Q: The target is a bacterial response regulator receiver protein, with this sequence: MKEKTILLVEDSEDDVFFFQRALNRKGAKYPVQVAMDGDEAVNYLSGKGAFSDRTRHPLPDLIFLDIQMPRMNGHEVLRWIREQPELRTIPVVILSTSSQPIDIQRANAAGGNAYLLKTSNSEKFGTILDHTLYFWLEANQRLA

The starting nanobody, numbered sequentially along the chain, is: EVQLVESGGGLVQAGGSLRLSCVASGIDIGMHILAWYRQPPGNERDWVATISGQATAYADSVKGRFTVSRDNAKNTLYLQMNSLEPEDTATYYCWDSSTDIWGQGTLVTVSS

The two are predicted to dock like this:
């Protein structure tokens, strides 16, 4: 009964709250760890500093990544993840407000696995998240 | 304007095959989480298959018989349905879960 863990990389406290609220509407099934910027995400994934206790901060089974962050944009974080042998197979779902093809192409080129448009409708976002979690954490035949 | 349009449905005899298409316009679906659902007459929509990147998942009732795929150059999602049974009779819908957009559906009728 290994508990699956989600990492949300998001620099907006309001967006973190909205994400967690959307999941709670569907009966939160998985613990959500939060990194508030790209540097914190790298430290979390590297097990540095406060994140060295892997019982409290397990490596995630799924990452949601806001592609637009002030100090280190999400494309740089994603590329870094894909360069790390122990992390490169973790699924990464990109969160963005942009539906423009160029932004989707950039996310794909950086190694993203999926792209989700943010929505202000909590119920709809919760439904999308529930399907996404089921696919990547339970039904996905890609991982063993 | 963003649209998903299914096609390829029709009447087929049990044991036959059909290939459904879902053509997207107004969006690039290359990284989207795409699914097929079906609604048998008088019933709720049931999940059939999902694809994201190269990863796929199937409902138990269709495993081994149905294959989901996509052609990013044509912005099209496919469902190859083999060994069809009368219980596969339904309206088939494509869903882009990344944007929460549904197609209008295509009817598949499997006769015995």
């Amino acid at each position: 009964m290994k508990e699956k863990t989600i990492l949300l990389v998001e620099d907006s406290e309001d967006d973190v709250f909205f994400f967690q609220r959307a999941l709670n509407r569907k009966g939160a099934k998985y613990p959500v760890q939060v990194a508030m910027d790209g540097d914190e995400a790298v430290n979390y994934l590297s097990g540095k500093g406060a994140f060295s206790d892997r019982t409290r901060h397990p490596l995630p089974d799924l990452i949601f990544l806001d592609i637009q962050m002030p100090r280190m944009n999400g494309h740089e974080v994603l590329r870094w993840i894909r360069e790390q042998p122990e992390l490169r197979t973790i699924p990464v779902v990109i969160l963005s407000t942009s539906s423009q093809p160029i932004d989707i192409q950039r996310a794909n080129a950086a190694g993203g696995n999926a792209y989700l448009l943010k929505t202000s409708n909590s119920e709809k976002f919760g439904t999308i998240l529930d399907h996404t979690l089921y696919f990547w954490l339970e039904a996905n035949q890609r991982l063993a | 304007e963003v649209q998903l349009v299914e096609s390829g449905g029709g009447l087929v005899q049990a044991g036959g095959s059909l290939r459904l298409s879902c053509v997207a316009s107004g969006i690039d679906i290359g990284m989207h989480i795409l699914a097929w659902y079906r609604q048998p007459p008088g019933n709720e929509r049931d999940w059939v298959a999902t694809i994201s990147g190269q990863a796929t998942a199937y409902a138990d009732s269709v495993k081994g018989r149905f294959t989901v795929s996509r052609d990013n150059a044509k912005n099209t999602l496919y469902l190859q349905m083999n060994s069809l049974e009368p219980e596969d009779t339904a309206t088939y819908y494509c869903w882009d879960s990344s944007t929460d957009i549904w197609g209008q559906g295509t009817l598949v009728t499997v006769s015995s």

A: All the structures are computed, and every effect comes from evaluating their binding interfaces rather than from measurement.

Q: The binder's Asp100, in CDR3, rests against the target's Ile128. What does D100E do?

A: It underperforms in silico. The mutant has no reliable pose, so contacts cannot explain why. The charge is unchanged, which suggests that side-chain length matters.

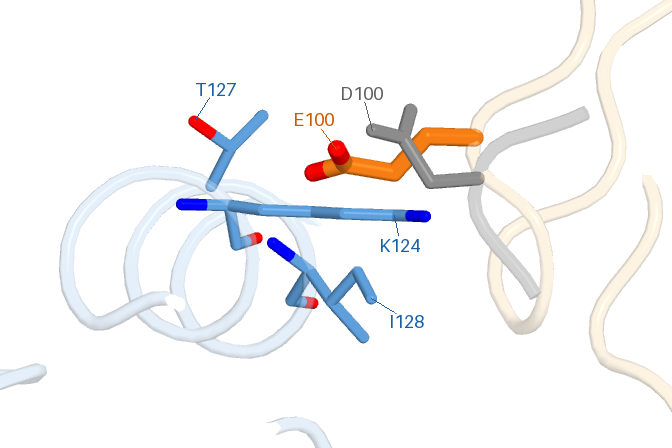
D100E near target Lys124, Thr127 and Ile128, with the old side chain gray, the new one orange and target residues blue. Throughout, dashed lines are the polar contacts of just the one model drawn; the text follows the consensus of the predictions, so the two can differ.

Q: Gly30, in CDR1, makes no consistent contact with the target. How does G30L fare?

A: Predicted affinity rises sharply, and this mutant becomes the current lead. Leucine lies against the target's Asn108, probably filling space that glycine leaves empty.

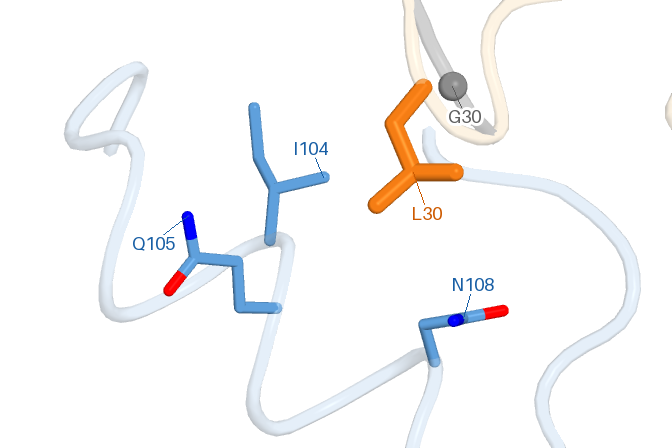
G30L beside target Ile104, Gln105 and Asn108.

Q: In CDR2, Ser52 hydrogen-bonds to the backbone of the target's Asn113 and touches Phe135 and Trp136. What about S52R?

A: The calculation strongly disfavors it, and no dependable binding mode emerges. Arginine is probably too long for a spot where serine reaches the target's backbone.

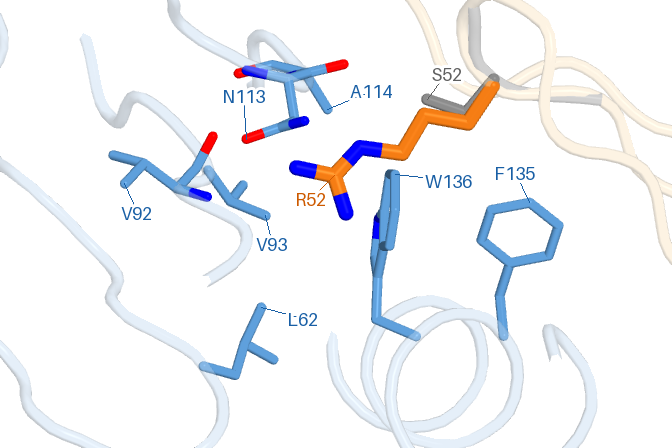
S52R, laid onto the earlier design's pose, near target Asn113, Phe135 and Trp136.

Q: Ser98, in CDR3, hydrogen-bonds to the backbone of the target's Tyr115, touches Leu116 and pairs backbone to backbone with Leu117. What happens with S98D?

A: It is computed to be highly unfavorable. Its placement is uncertain, but pressing a carboxylate against the carbonyls of a strand edge would plausibly be costly.

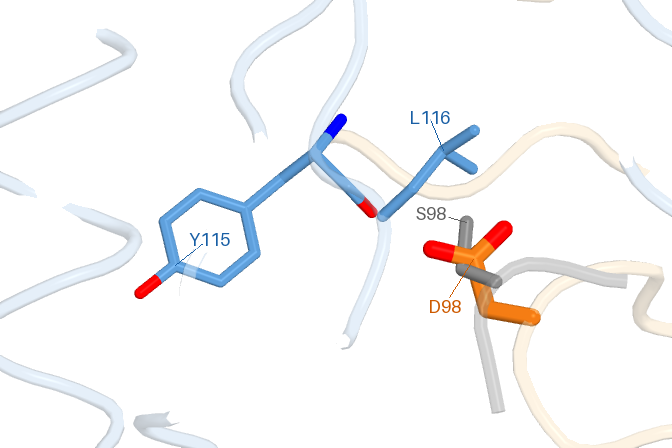
S98D next to target Tyr115 and Leu116.

Q: And S98M, at that same strand-binding serine?

A: Predicted affinity falls. Methionine touches the target's Tyr115 and Leu117, but both hydrogen bonds disappear, as does the contact from the binder's Thr99 to Leu117. Nonpolar packing seems a poor substitute for those bonds.

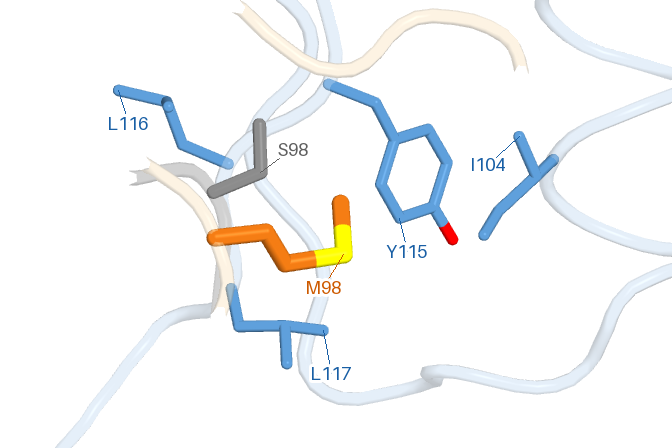
S98M among target Ile104, Tyr115, Leu116 and Leu117.

Q: In the current lead, Asp100 forms a salt bridge with the target's Lys124. What follows from D100T?

A: It is predicted to impair binding severely, and the pose is unresolved. Threonine cannot form that bridge. Since glutamate also loses ground, both charge and reach may count.

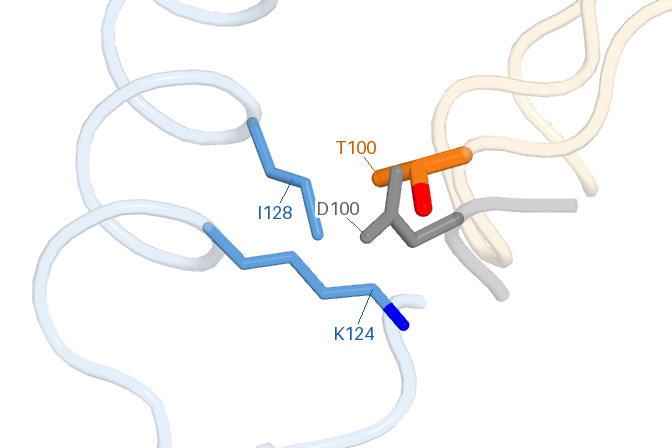
D100T near target Lys124 and Ile128.

Q: Thr50, in CDR2, hydrogen-bonds to the target's His131 and nestles against both it and Phe135. How does T50Q compare?

A: It underperforms badly in silico, with no trustworthy pose. Glutamine can also hydrogen-bond, but may overshoot a partner that the shorter threonine already reaches.

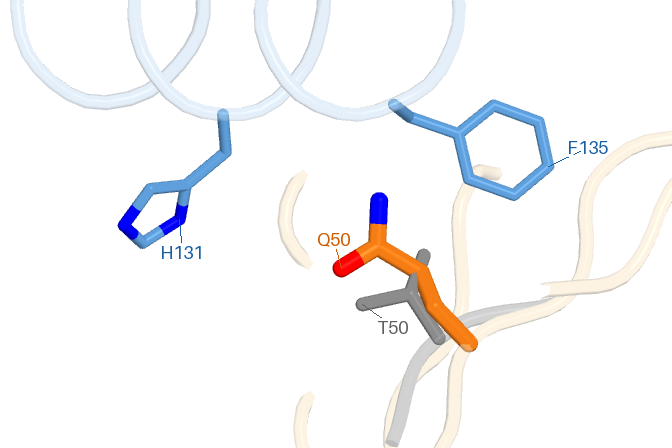
T50Q facing target His131 and Phe135.

Q: Ile33, in CDR1, contacts the target's Ala114 and Thr132. What does I33M change?

A: The calculation strongly favors it, making it the current lead, with Leu30 retained. Methionine keeps those contacts and adds Phe135 and Trp136. Its longer, unbranched chain likely extends further into this hydrophobic patch, where sulfur suits the aromatic rings.

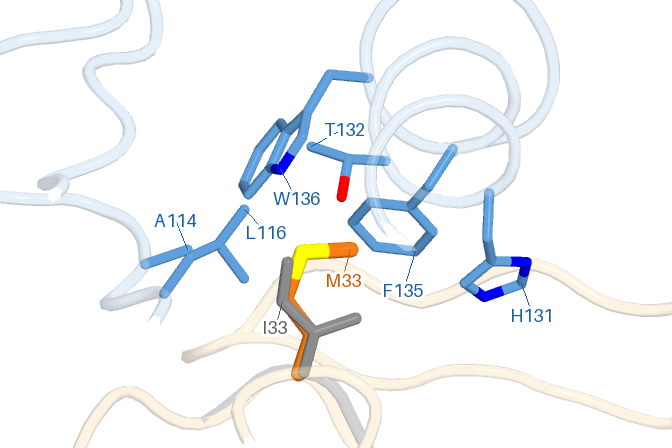
I33M among target Ala114, Thr132, Phe135 and Trp136.

Q: Ser97, in CDR3, only grazes the target's Leu116, Ile128 and His131. What comes of S97R?

A: Predicted affinity falls steeply, and the complex cannot be modelled with confidence. Light contact need not mean spare room, and these largely nonpolar surroundings probably accommodate a bulky cation poorly.

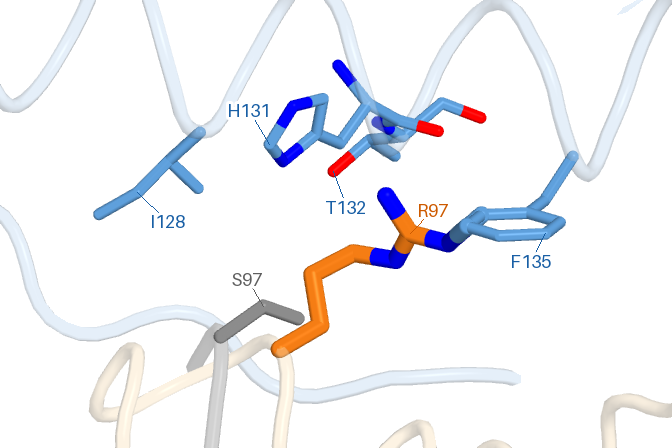
S97R near target Ile128, His131, Thr132 and Phe135.

Q: Ser52 still bonds to the target's Asn113 backbone, beside Phe135 and Trp136. What about S52Y?

A: It is computed to be very unfavorable, again without a credible pose. Tyrosine keeps a hydroxyl but holds it much further out. Together with arginine, it suggests that this site has little room.

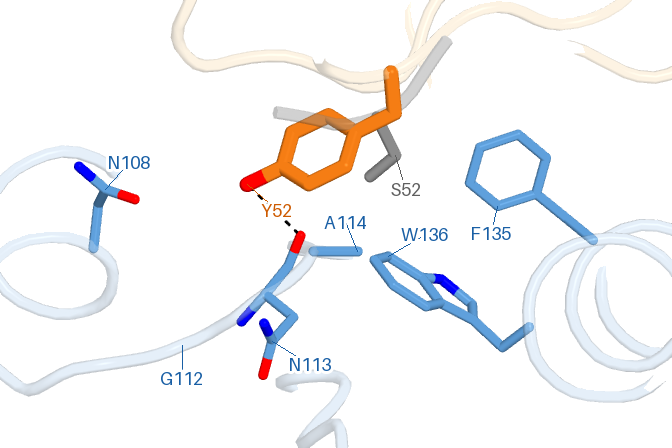
S52Y near target Asn113, Ala114, Phe135 and Trp136.

Q: Ala55, in CDR2, leans on the target's Phe135 and Trp136. How does A55R do?

A: It outperforms the current lead in silico and replaces it, keeping Leu30 and Met33. Arginine holds the aromatic contacts and reaches Gln141 and Leu143. The binder's Gln54 gains a backbone hydrogen bond with the target's Ala144, and its Thr56 gains bonds to the backbone of Arg142, though its Ala57 loses touch with Ala139. The long side chain may help settle the target's tail along CDR2.

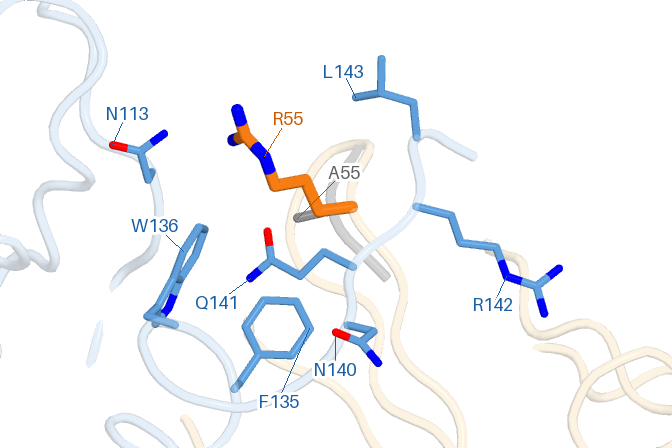
A55R beside target Phe135, Trp136, Gln141 and Leu143.

Q: Thr99, in CDR3, now just brushes the target's Leu117. What is the effect of T99R?

A: Predicted affinity is essentially unchanged, so the current lead keeps threonine. Arginine lies more fully against Leu117, but that extra contact apparently brings no net benefit.

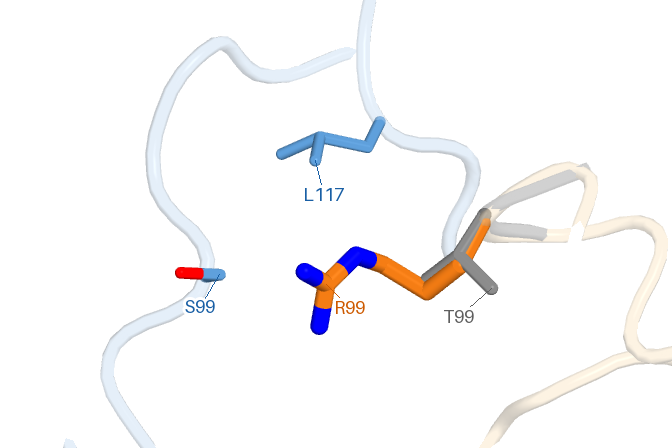
T99R near target Ser99 and Leu117.

Q: The binder's Leu30 now sits against the target's Ile104, Gln105 and Asn108. What does L30W give?

A: It is heavily disfavored by the calculation. Tryptophan retains only the Asn108 contact, probably because its broad, rigid ring cannot fit the helix surface as leucine does.

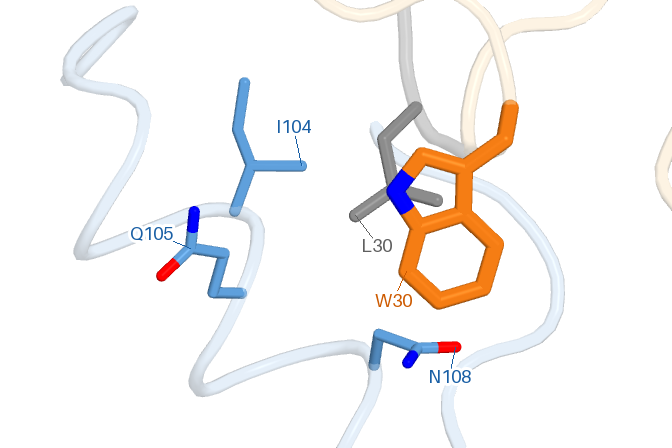
L30W beside target Ile104, Gln105 and Asn108.

Q: Thr56, in CDR2, hydrogen-bonds to the backbone of the target's Arg142 and touches Ala144. And T56W?

A: It is predicted to impair binding. Trp56 pairs with the backbone of the target's Gln141 instead, and contacts that residue and Leu143. The binder's Gln54 loses its bond to Ala144, its Arg55 trades Gln141 for Asn140, and its Ala57 regains Ala139. The ring seems to push the tail into a less suitable arrangement.

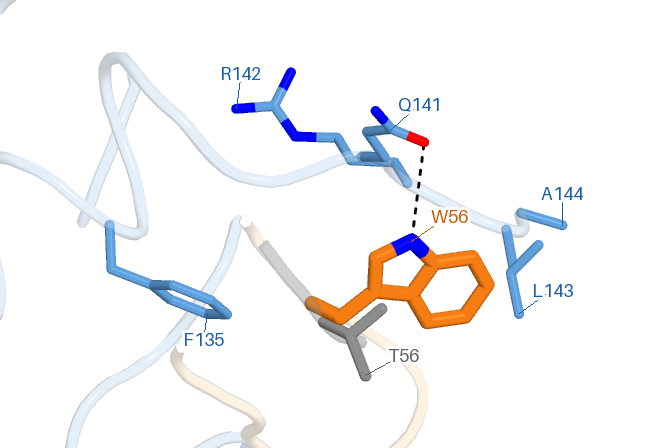
T56W near target Gln141, Arg142, Leu143 and Ala144.

Q: Ser98 still bonds to the backbone of the target's Tyr115 and Leu117, and touches Leu116. How does S98N fare?

A: Predicted affinity falls a long way. Asparagine keeps the Tyr115 bond and the Leu116 contact, but loses the pairing with Leu117. Further off, the binder's Trp47 loses contact with His131, and its Gln54 and Thr56 lose their backbone pairing with the tail. Even slightly more bulk here may shift the whole binder.

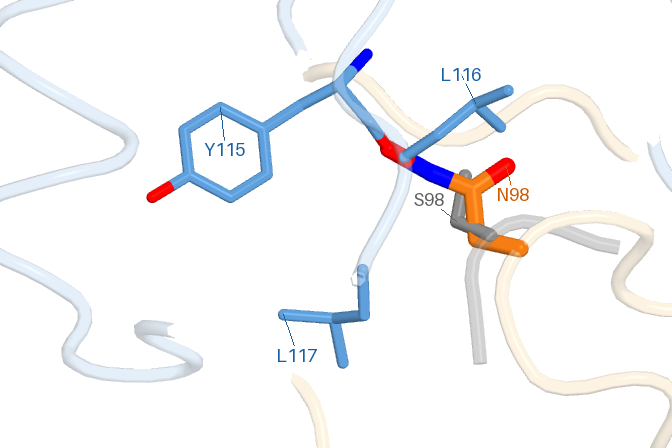
S98N along target Tyr115, Leu116 and Leu117.

Q: What about L30Y, replacing the leucine that touches the target's Ile104, Gln105 and Asn108?

A: It underperforms in silico, though less than tryptophan does. Tyrosine touches and hydrogen-bonds to Asn108 but gives up Ile104 and Gln105. The new bond apparently cannot repay the lost fit.

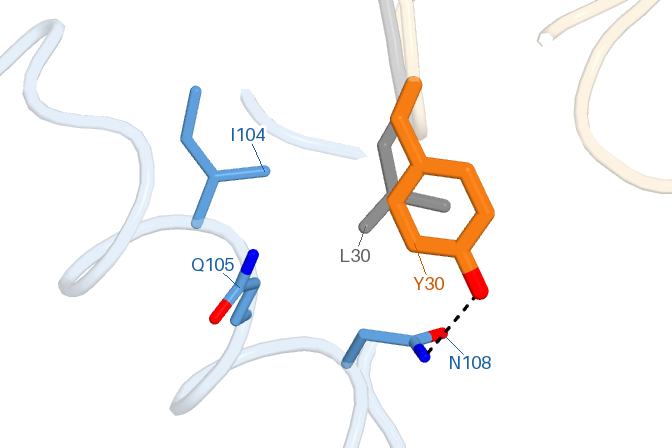
L30Y beside target Ile104, Gln105 and Asn108.

Q: Which design is best overall?

A: The one carrying the swaps G30L, I33M and A55R. It far outperforms the start in silico, and its interface is predicted with confidence: EVQLVESGGGLVQAGGSLRLSCVASGIDILMHMLAWYRQPPGNERDWVATISGQRTAYADSVKGRFTVSRDNAKNTLYLQMNSLEPEDTATYYCWDSSTDIWGQGTLVTVSS

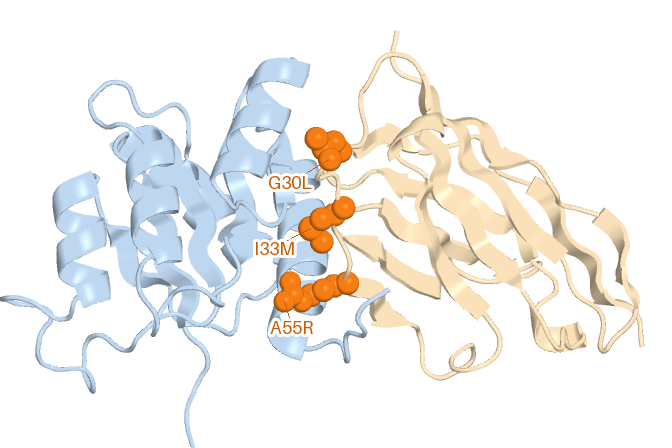
The whole final complex, with the target pale blue, the binder pale orange and the side chains that differ from the start as orange spheres.

Q: What does this target want from a binder?

A: The predictions favor flexible, nonpolar side chains in CDR1: leucine at 30 against the target's helix around Ile104 and Asn108, and methionine at 33 reaching its Phe135 and Trp136. Arginine at binder position 55 suits the stretch from those rings to the target's tail. The binder's Met31, Trp47 and Trp95 also carry the interface, though no swap tests them.

The calculations also favor keeping short polar residues at the binder's anchoring positions: Thr50 for the target's His131, Ser52 for its Asn113, Thr56 for its Arg142, Ser98 for its strand from Tyr115 to Leu117, and Asp100 near its Lys124 and Ile128. They argue against enlarging these residues, removing the charge at 100, or placing arginine at 97 or aromatic rings at 30.